Student: What chemical problem does this site pose for an antibody?

Tutor: The target is YhcF, a GntR-family transcriptional regulator from Bacteroidota. The site mixes acidic and basic side chains with exposed hydrophobic ones, so a binder must cover greasy surface while finding partners for the charges it buries. Everything said here about binding, structures and outcomes alike, is computed rather than measured.

Student: The target sequence is: MMHFENSSQAIYLQIVEYVCEQIIRGEWTEGEKIPSVRELGVALEVNPNTVMRSYEVLKNEQIIFDKRGIGNFVDLEGSERALRYLQKEFTSKALPQVFKTLYLLKMDLEDLKKPFDAFKKKYPTE

The starting antibody Fv is: VH: EVQLEESGGGLVTPGGSLRLSCAASGYTFESYLMSWVRQTPEKRLEWVAFISSEGLFKSYPDTVKGRFTISRDDAKNTLYLQMSSLQSEDTAMYYCTRMNRSGFEYWGRGTTLTVSS VL: QAVVTQESALTTSPGETVTLTCRSSTGDVEDRNFPNWVQEKPDHLFTGLIGATDSRNAGVPVRFSGSLIGGKAALTITGAQTEDEAIYFCALYYNKRWVFGGGTKLTVL

Predicted starting complex, target first:
Amino acid sequence: MMHFENSSQAIYLQIVEYVCEQIIRGEWTEGEKIPSVRELGVALEVNPNTVMRSYEVLKNEQIIFDKRGIGNFVDLEGSERALRYLQKEFTSKALPQVFKTLYLLKMDLEDLKKPFDAFKKKYPTE
Amino acid sequence: EVQLEESGGGLVTPGGSLRLSCAASGYTFESYLMSWVRQTPEKRLEWVAFISSEGLFKSYPDTVKGRFTISRDDAKNTLYLQMSSLQSEDTAMYYCTRMNRSGFEYWGRGTTLTVSS
Amino acid sequence: QAVVTQESALTTSPGETVTLTCRSSTGDVEDRNFPNWVQEKPDHLFTGLIGATDSRNAGVPVRFSGSLIGGKAALTITGAQTEDEAIYFCALYYNKRWVFGGGTKLTVL
């Protein structure tokens, strides 16, 4: 079961990251229509207003665009913008906590190289 | 007002190399995706390359992939096309285009490349 | 690779409505193809008219409109003018690549 309730990040921001992930994984490509606010609300079991808030963030970040009367679509630069958004979130929130853990456990950055190389073999991104 | 001015075209022998430049003005260059499009002597338009606004993504058709490299210098408001291994089929008028989120918006006047032995 | 096909030539008269079409060899043209319309006038003067099916670029007269009709992208000129005599190219987007049609020569008599 998903843990939206237990996250320190607001639900609408978690939805933003979910949409960004679909785009960078290639599940939704440039120009493709994405689920409506109502459809995504049903699929994720969240209030449509929360999805609407998420879609406003995505539009402001130029990840998606709205065609009046038709729906929301992945922006022409949507993949690049989604990647930048997720990188920014990772470097500002997750990465400091990873560094703290490494420091407290007396680990070096080089200790992460082999585990990451092994991960990449299991999870190709081509 | 948006202005795009291509330069660097000329006459090259097959196998040669050449770099095209496009000087941009009248807008915030780094905010826009840019493209090169060429018009052949037969009057066909062929898309040649695009580069995303932040430069993370570049794309080419198979006909030029591996031989052409698009790049941008945002500090100089300049778009480049580095061409190598040129062949007669590359003979064309080359246009720099500024793309908006919807497609090809502004075009320059073009610069001519002729590949001939 | 996809082939984009347009009428080679069309003739109209001032004040008439004319529609140019753009067909894809891969199937129906959709919004995900970001249908584009570009106008070429003498001497090699290119202007982007419409992108993303129906979005007019800045400064483009309202008589130019874009749509999807019968599985094709369409450019409609409502009330054609003599200065609209030009070659019109469409371009379609396929997974990070753009393909142009052969162009339609529009004559306004």

Numbering is sequential along each chain, with H: for heavy, L: for light and no prefix for the target. Each mutant builds on, and is compared with, the best design so far. What do H:F57L, H:R101L and L:F34Y do together?

Tutor: Predicted affinity is far lower. In the starting design, H:F57 lies against S79 and E80, H:R101 forms a salt bridge with D75, and L:F34 touches E30, G31, F65 and L76. The mutant has no reliable pose, so its contacts cannot tell us which change matters.

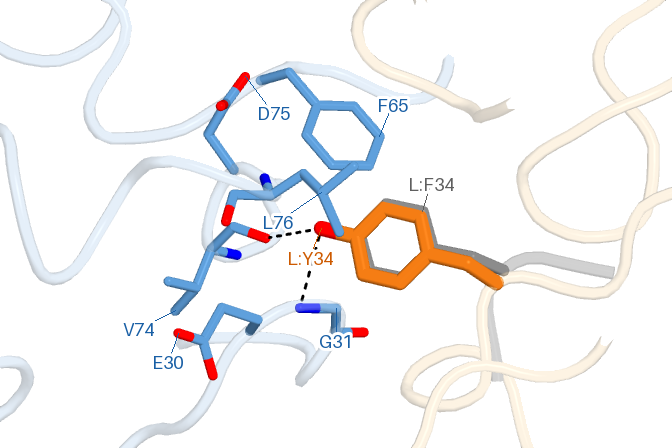
L:F34Y near E30, G31, F65 and L76, with the old side chain gray, the new one orange and target residues blue. Dashes in these pictures mark polar contacts in a single prediction; some don't hold up in repeat predictions, and the text doesn't count them.

Student: What about H:E54K, H:L56I and L:R32K?

Tutor: Computed binding goes up. H:E54 paired with R84 but sat close to the like-charged E80. Lysine gives up that salt bridge and gains a backbone hydrogen bond to E80, while H:I56 and L:K32 keep their predecessors' contacts. Relief of repulsion is a plausible reason, though no mutation is isolated. All three carry forward.

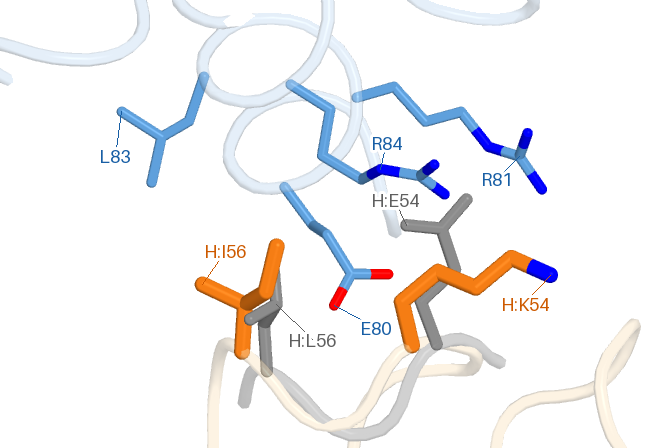
H:E54K and H:L56I beside E80, R81, L83 and R84.

Student: And L:D31M, in CDR-L1?

Tutor: It is predicted to be beneficial, and is kept. Aspartate made a salt bridge with K67, whereas methionine rests against F65, K67 and F73. L:A52 and L:S55 also gain hydrogen bonds to K67. A flexible nonpolar chain probably suits these aromatic rings, while neighbors satisfy the lysine's charge.

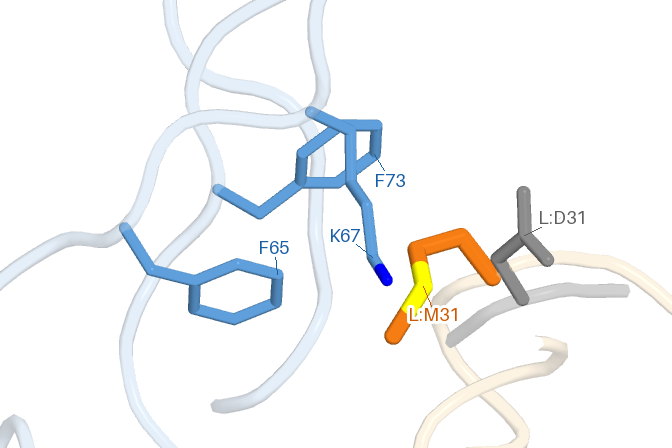
L:D31M with F65, K67 and F73.

Student: How does H:G55S fare?

Tutor: Predicted affinity is about the same, so glycine stays. Either residue only grazes E80, and this part of CDR-H2 seems to accommodate a small side chain.

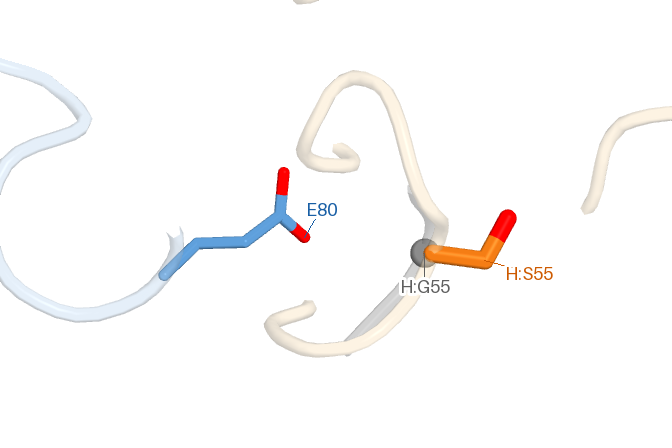
H:G55S next to E80.

Student: What happens with L:F34I?

Tutor: This mutant is expected to be a weaker binder. Phenylalanine reached E30, G31, F65 and L76, but isoleucine touches only G31. H:R101 also ends up near the like-charged R81. Hydrophobicity alone appears insufficient here, probably because a short, branched chain cannot span what the ring does.

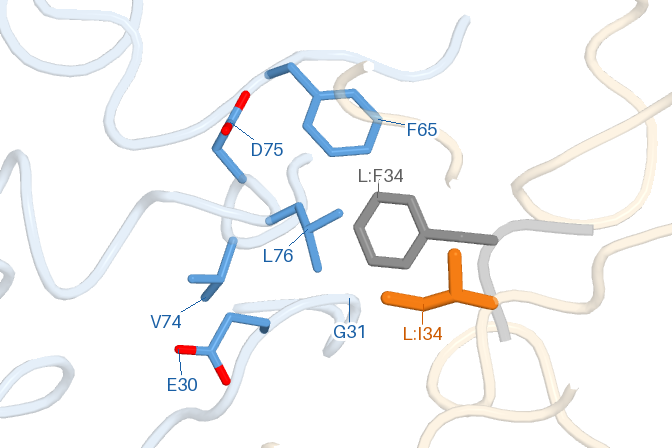
L:F34I among E30, G31, F65 and L76.

Student: And H:T28S, in CDR-H1?

Tutor: It is predicted to be neutral and is not adopted. Neither residue makes lasting contact with the target. A backbone hydrogen bond appears between L:K32 and G31, without evident benefit.

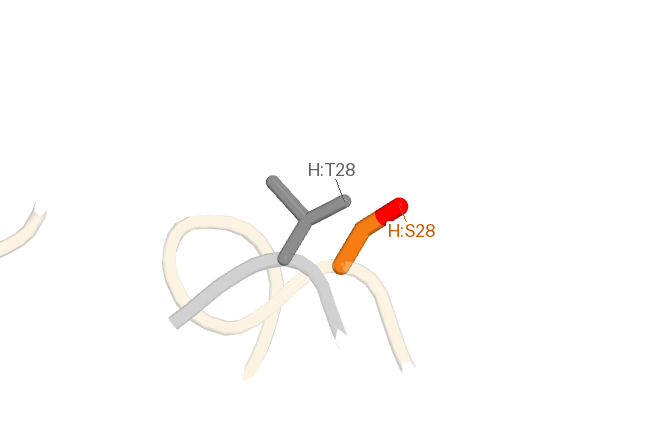
H:T28S, with no target residue close enough to be drawn.

Student: What comes of H:S52T, L:S55E and L:K96R?

Tutor: Predicted affinity is higher, and this becomes the best design so far. H:T52 keeps serine's hydrogen bond to E80 and adds close packing. L:E55 turns a hydrogen bond with K67 into a salt bridge. L:R96 retains the salt bridge to E30 and also hydrogen-bonds to S79, as its broad guanidinium group allows. Any of these may help, and the gain comes despite H:R101 losing its salt bridge to D75.

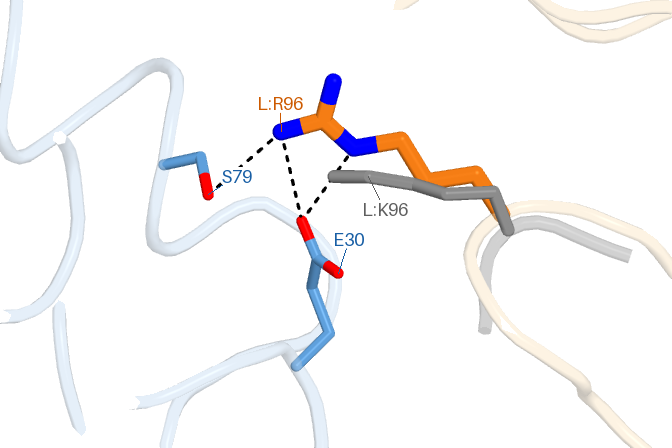
L:K96R with E30 and S79.

Student: How about H:L33D, H:T52F and H:R101M?

Tutor: Computed binding goes down sharply, and no dependable pose emerges. H:L33 sat against L76 and E77, H:T52 bonded to E80, and H:R101 leaned on F65. Aspartate could repel E77, and phenylalanine has no hydroxyl for E80, but both explanations are conjecture.

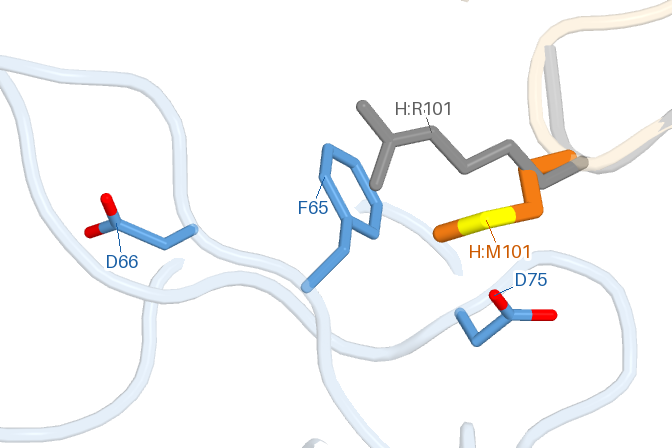
H:R101M laid onto the earlier design's pose, near F65, D66 and D75.

Student: And H:L33F, H:K54D and L:F34H?

Tutor: The combination is predicted to be strongly deleterious. With the pose unresolved, I can only reason from the old contacts. It adds bulk beside L76 and E77, returns an acid to the neighborhood of E80, and puts a smaller, more polar ring by F65 and L76.

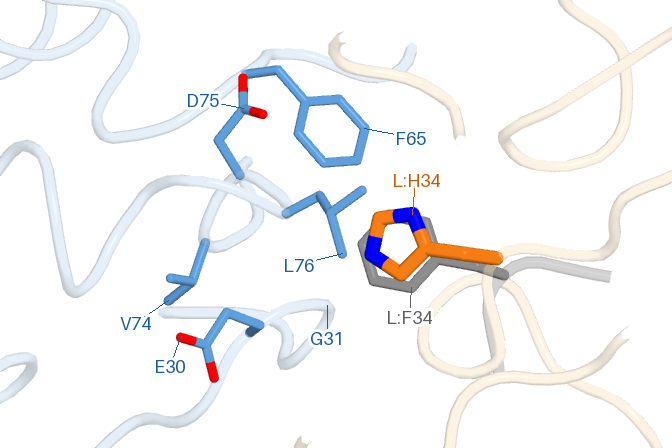
L:F34H near E30, G31, F65 and L76.

Student: What do H:S53F, H:I56L and H:R101K give?

Tutor: A binder expected to be weaker. H:F53 spreads over E77, E80, R81 and R84 but lacks serine's side-chain hydrogen bond to E77. H:L56 no longer reaches L83 or R84, while H:K101 still touches F65. Positions H:52, H:53, H:54 and H:56 all lose hydrogen bonds to E80, which suggests that extra surface poorly replaces this polar network.

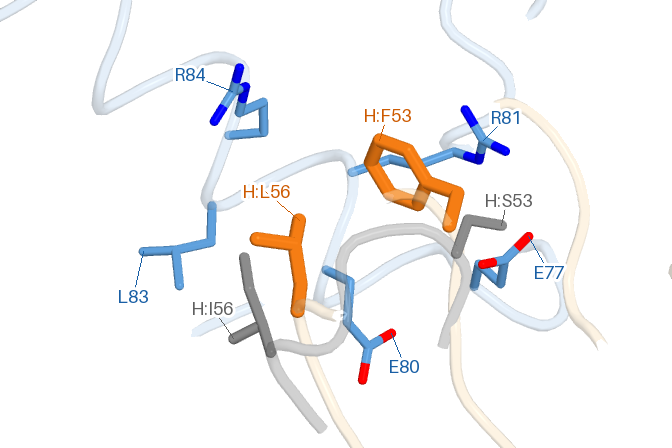
H:S53F and H:I56L with E77, E80, R81, L83 and R84.

Student: What about H:T52H, L:D54E and L:Y93K?

Tutor: Predicted affinity is much lower, with no trustworthy pose. The mutations alter the hydroxyl bonded to E80, lengthen an acid paired with K67, and remove a tyrosine that hydrogen-bonds to E30 and covers L76. Their separate effects are unknown.

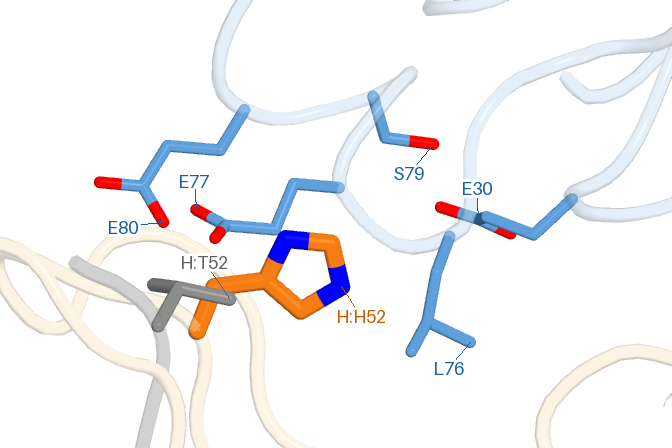
H:T52H near L76, E77, S79 and E80.

Student: And H:G55V by itself?

Tutor: Computed binding goes down. In the best design so far, H:G55 makes a backbone hydrogen bond to E80. Valine has no stable target contact, and H:S53 and H:K54 lose their backbone bonds to E80 too, despite new bonds to R81 and R84 elsewhere. Since serine was tolerated, valine's branched bulk probably distorts the loop.

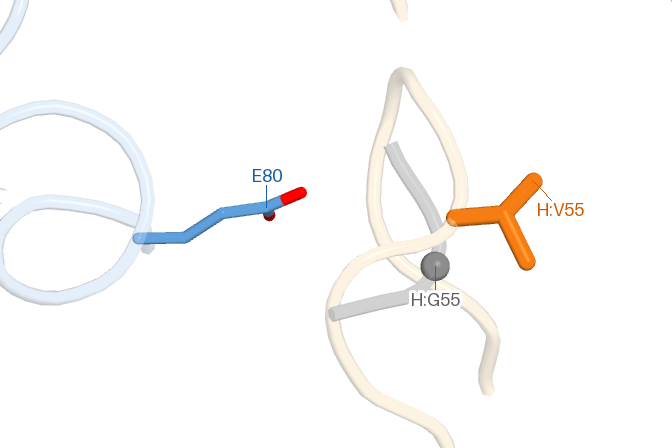
H:G55V beside E80.

Student: How do H:L33I, H:T52R and L:A52T turn out?

Tutor: They are predicted to be highly deleterious together. H:I33 keeps E77 but loses L76, while L:T52 preserves the backbone bond to K67 and adds contact with F65. H:R52 bonds to the backbone of E80, yet approaches the like-charged R81 and R84, and H:S53 loses its bonds to E77 and E80. A long cation may overshoot the acid and meet the arginines beyond.

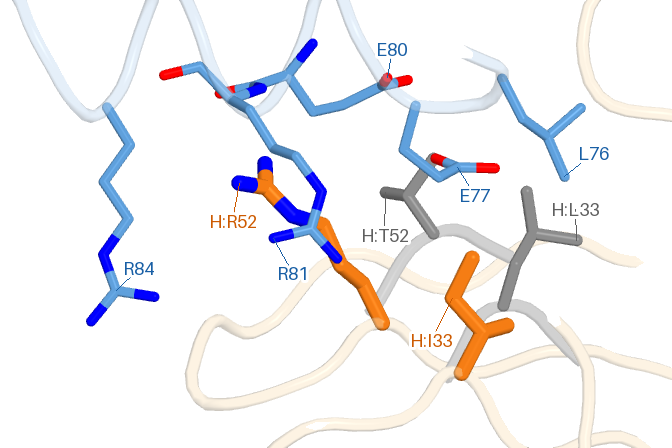
H:T52R and H:L33I with L76, E77, E80, R81 and R84.

Student: And H:T52Y, H:F57A and L:K32H?

Tutor: This is expected to be a weaker binder. H:Y52 touches E77 and E80 without threonine's hydrogen bond, and H:A57 loses the contact with S79. L:H32 meets G31 just as lysine did. H:S53 and H:K54 lose backbone bonds to E80, so a disturbed CDR-H2 is the likeliest cause.

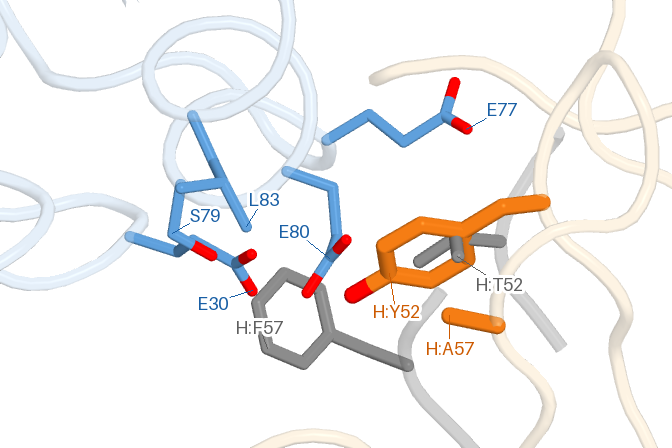
H:T52Y and H:F57A near E77, S79 and E80.

Student: What happens with H:F57N, L:K32E and L:F34R?

Tutor: Computed binding drops steeply, and the mutant cannot be placed with confidence. Two rings are gone, one from S79 and E80, the other from the patch around F65 and L76. The new glutamate also replaces a residue touching G31, which lies between two target acids. Any of these could contribute.

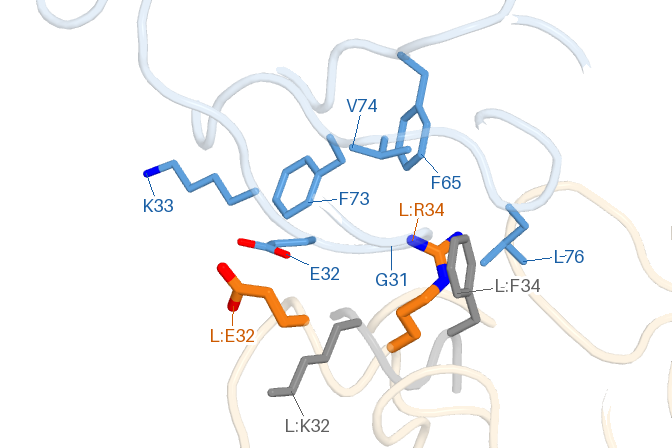
L:F34R and L:K32E near G31, E32, F65 and L76.

Student: And H:F57P, L:F34R and L:E55L?

Tutor: Predicted affinity is far lower, again without a credible pose. The same two rings are removed, along with an acid paired with K67, and proline may constrain the backbone. Both mutants carrying L:F34R also change H:F57, so the arginine cannot be singled out.

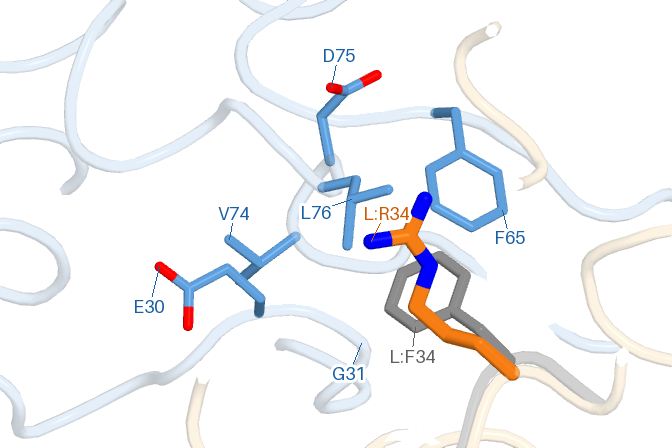
L:F34R laid onto the earlier design's pose, near E30, G31, F65 and L76.

Student: What about H:T52S, H:G55S and H:N100T?

Tutor: The set is predicted to be neutral and is not kept. H:S52 retains the hydrogen bond to E80, H:S55 only brushes E80 where glycine made a backbone bond, and position H:100 skims L76 either way. H:R101 regains its salt bridge to D75, while L:Y93 loses its hydrogen bond to E30. These small trades may cancel.

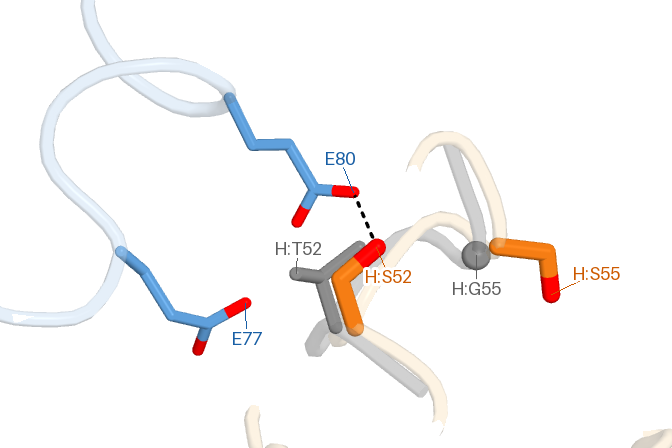
H:T52S and H:G55S with E77 and E80.

Student: Which design is best overall?

Tutor: The one carrying H:S52T, H:E54K, H:L56I, L:D31M, L:R32K, L:S55E and L:K96R. Its predicted affinity is much higher than the starting design's, and its modelled interface is moderately confident.

Its sequence is: VH: EVQLEESGGGLVTPGGSLRLSCAASGYTFESYLMSWVRQTPEKRLEWVAFITSKGIFKSYPDTVKGRFTISRDDAKNTLYLQMSSLQSEDTAMYYCTRMNRSGFEYWGRGTTLTVSS VL: QAVVTQESALTTSPGETVTLTCRSSTGDVEMKNFPNWVQEKPDHLFTGLIGATDERNAGVPVRFSGSLIGGKAALTITGAQTEDEAIYFCALYYNRRWVFGGGTKLTVL

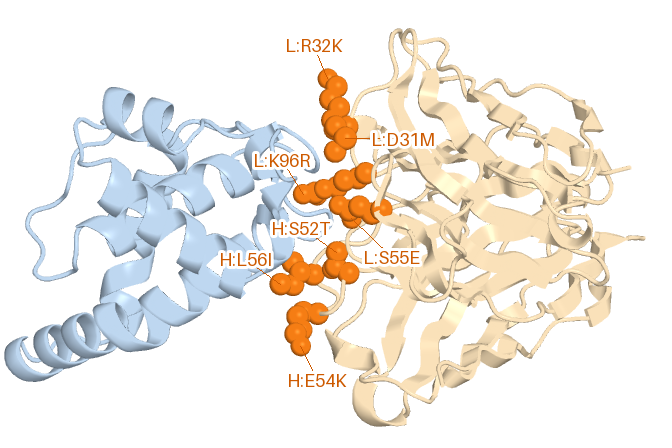
The final complex, with the target pale blue, the binder pale orange and side chains that differ from the start as orange spheres.

Student: So what does this target want from a binder?

Tutor: The predictions favor a CDR-H2 that wraps E77 and E80 in hydrogen bonds, with small hydroxyl side chains at H:52 and H:53, lysine rather than an acid at H:54, and glycine or serine at H:55. H:I56 and H:F57 supply packing around them.

They also favor nonpolar cover for F65, F73 and L76, through methionine at L:31 and phenylalanine at L:34, supported by H:L33, L:Y93 and L:W98. For the charges, the best design offers acids at L:54 and L:55 to K67, and arginine at L:96 to E30.

The predictions disfavor bulk at H:52, H:53 and H:55, and replacing the ring at L:34 or H:57. The single mutations L:D31M, L:F34I and H:G55V give the firmest lessons, while the other preferences are largely inferred from mutations made together.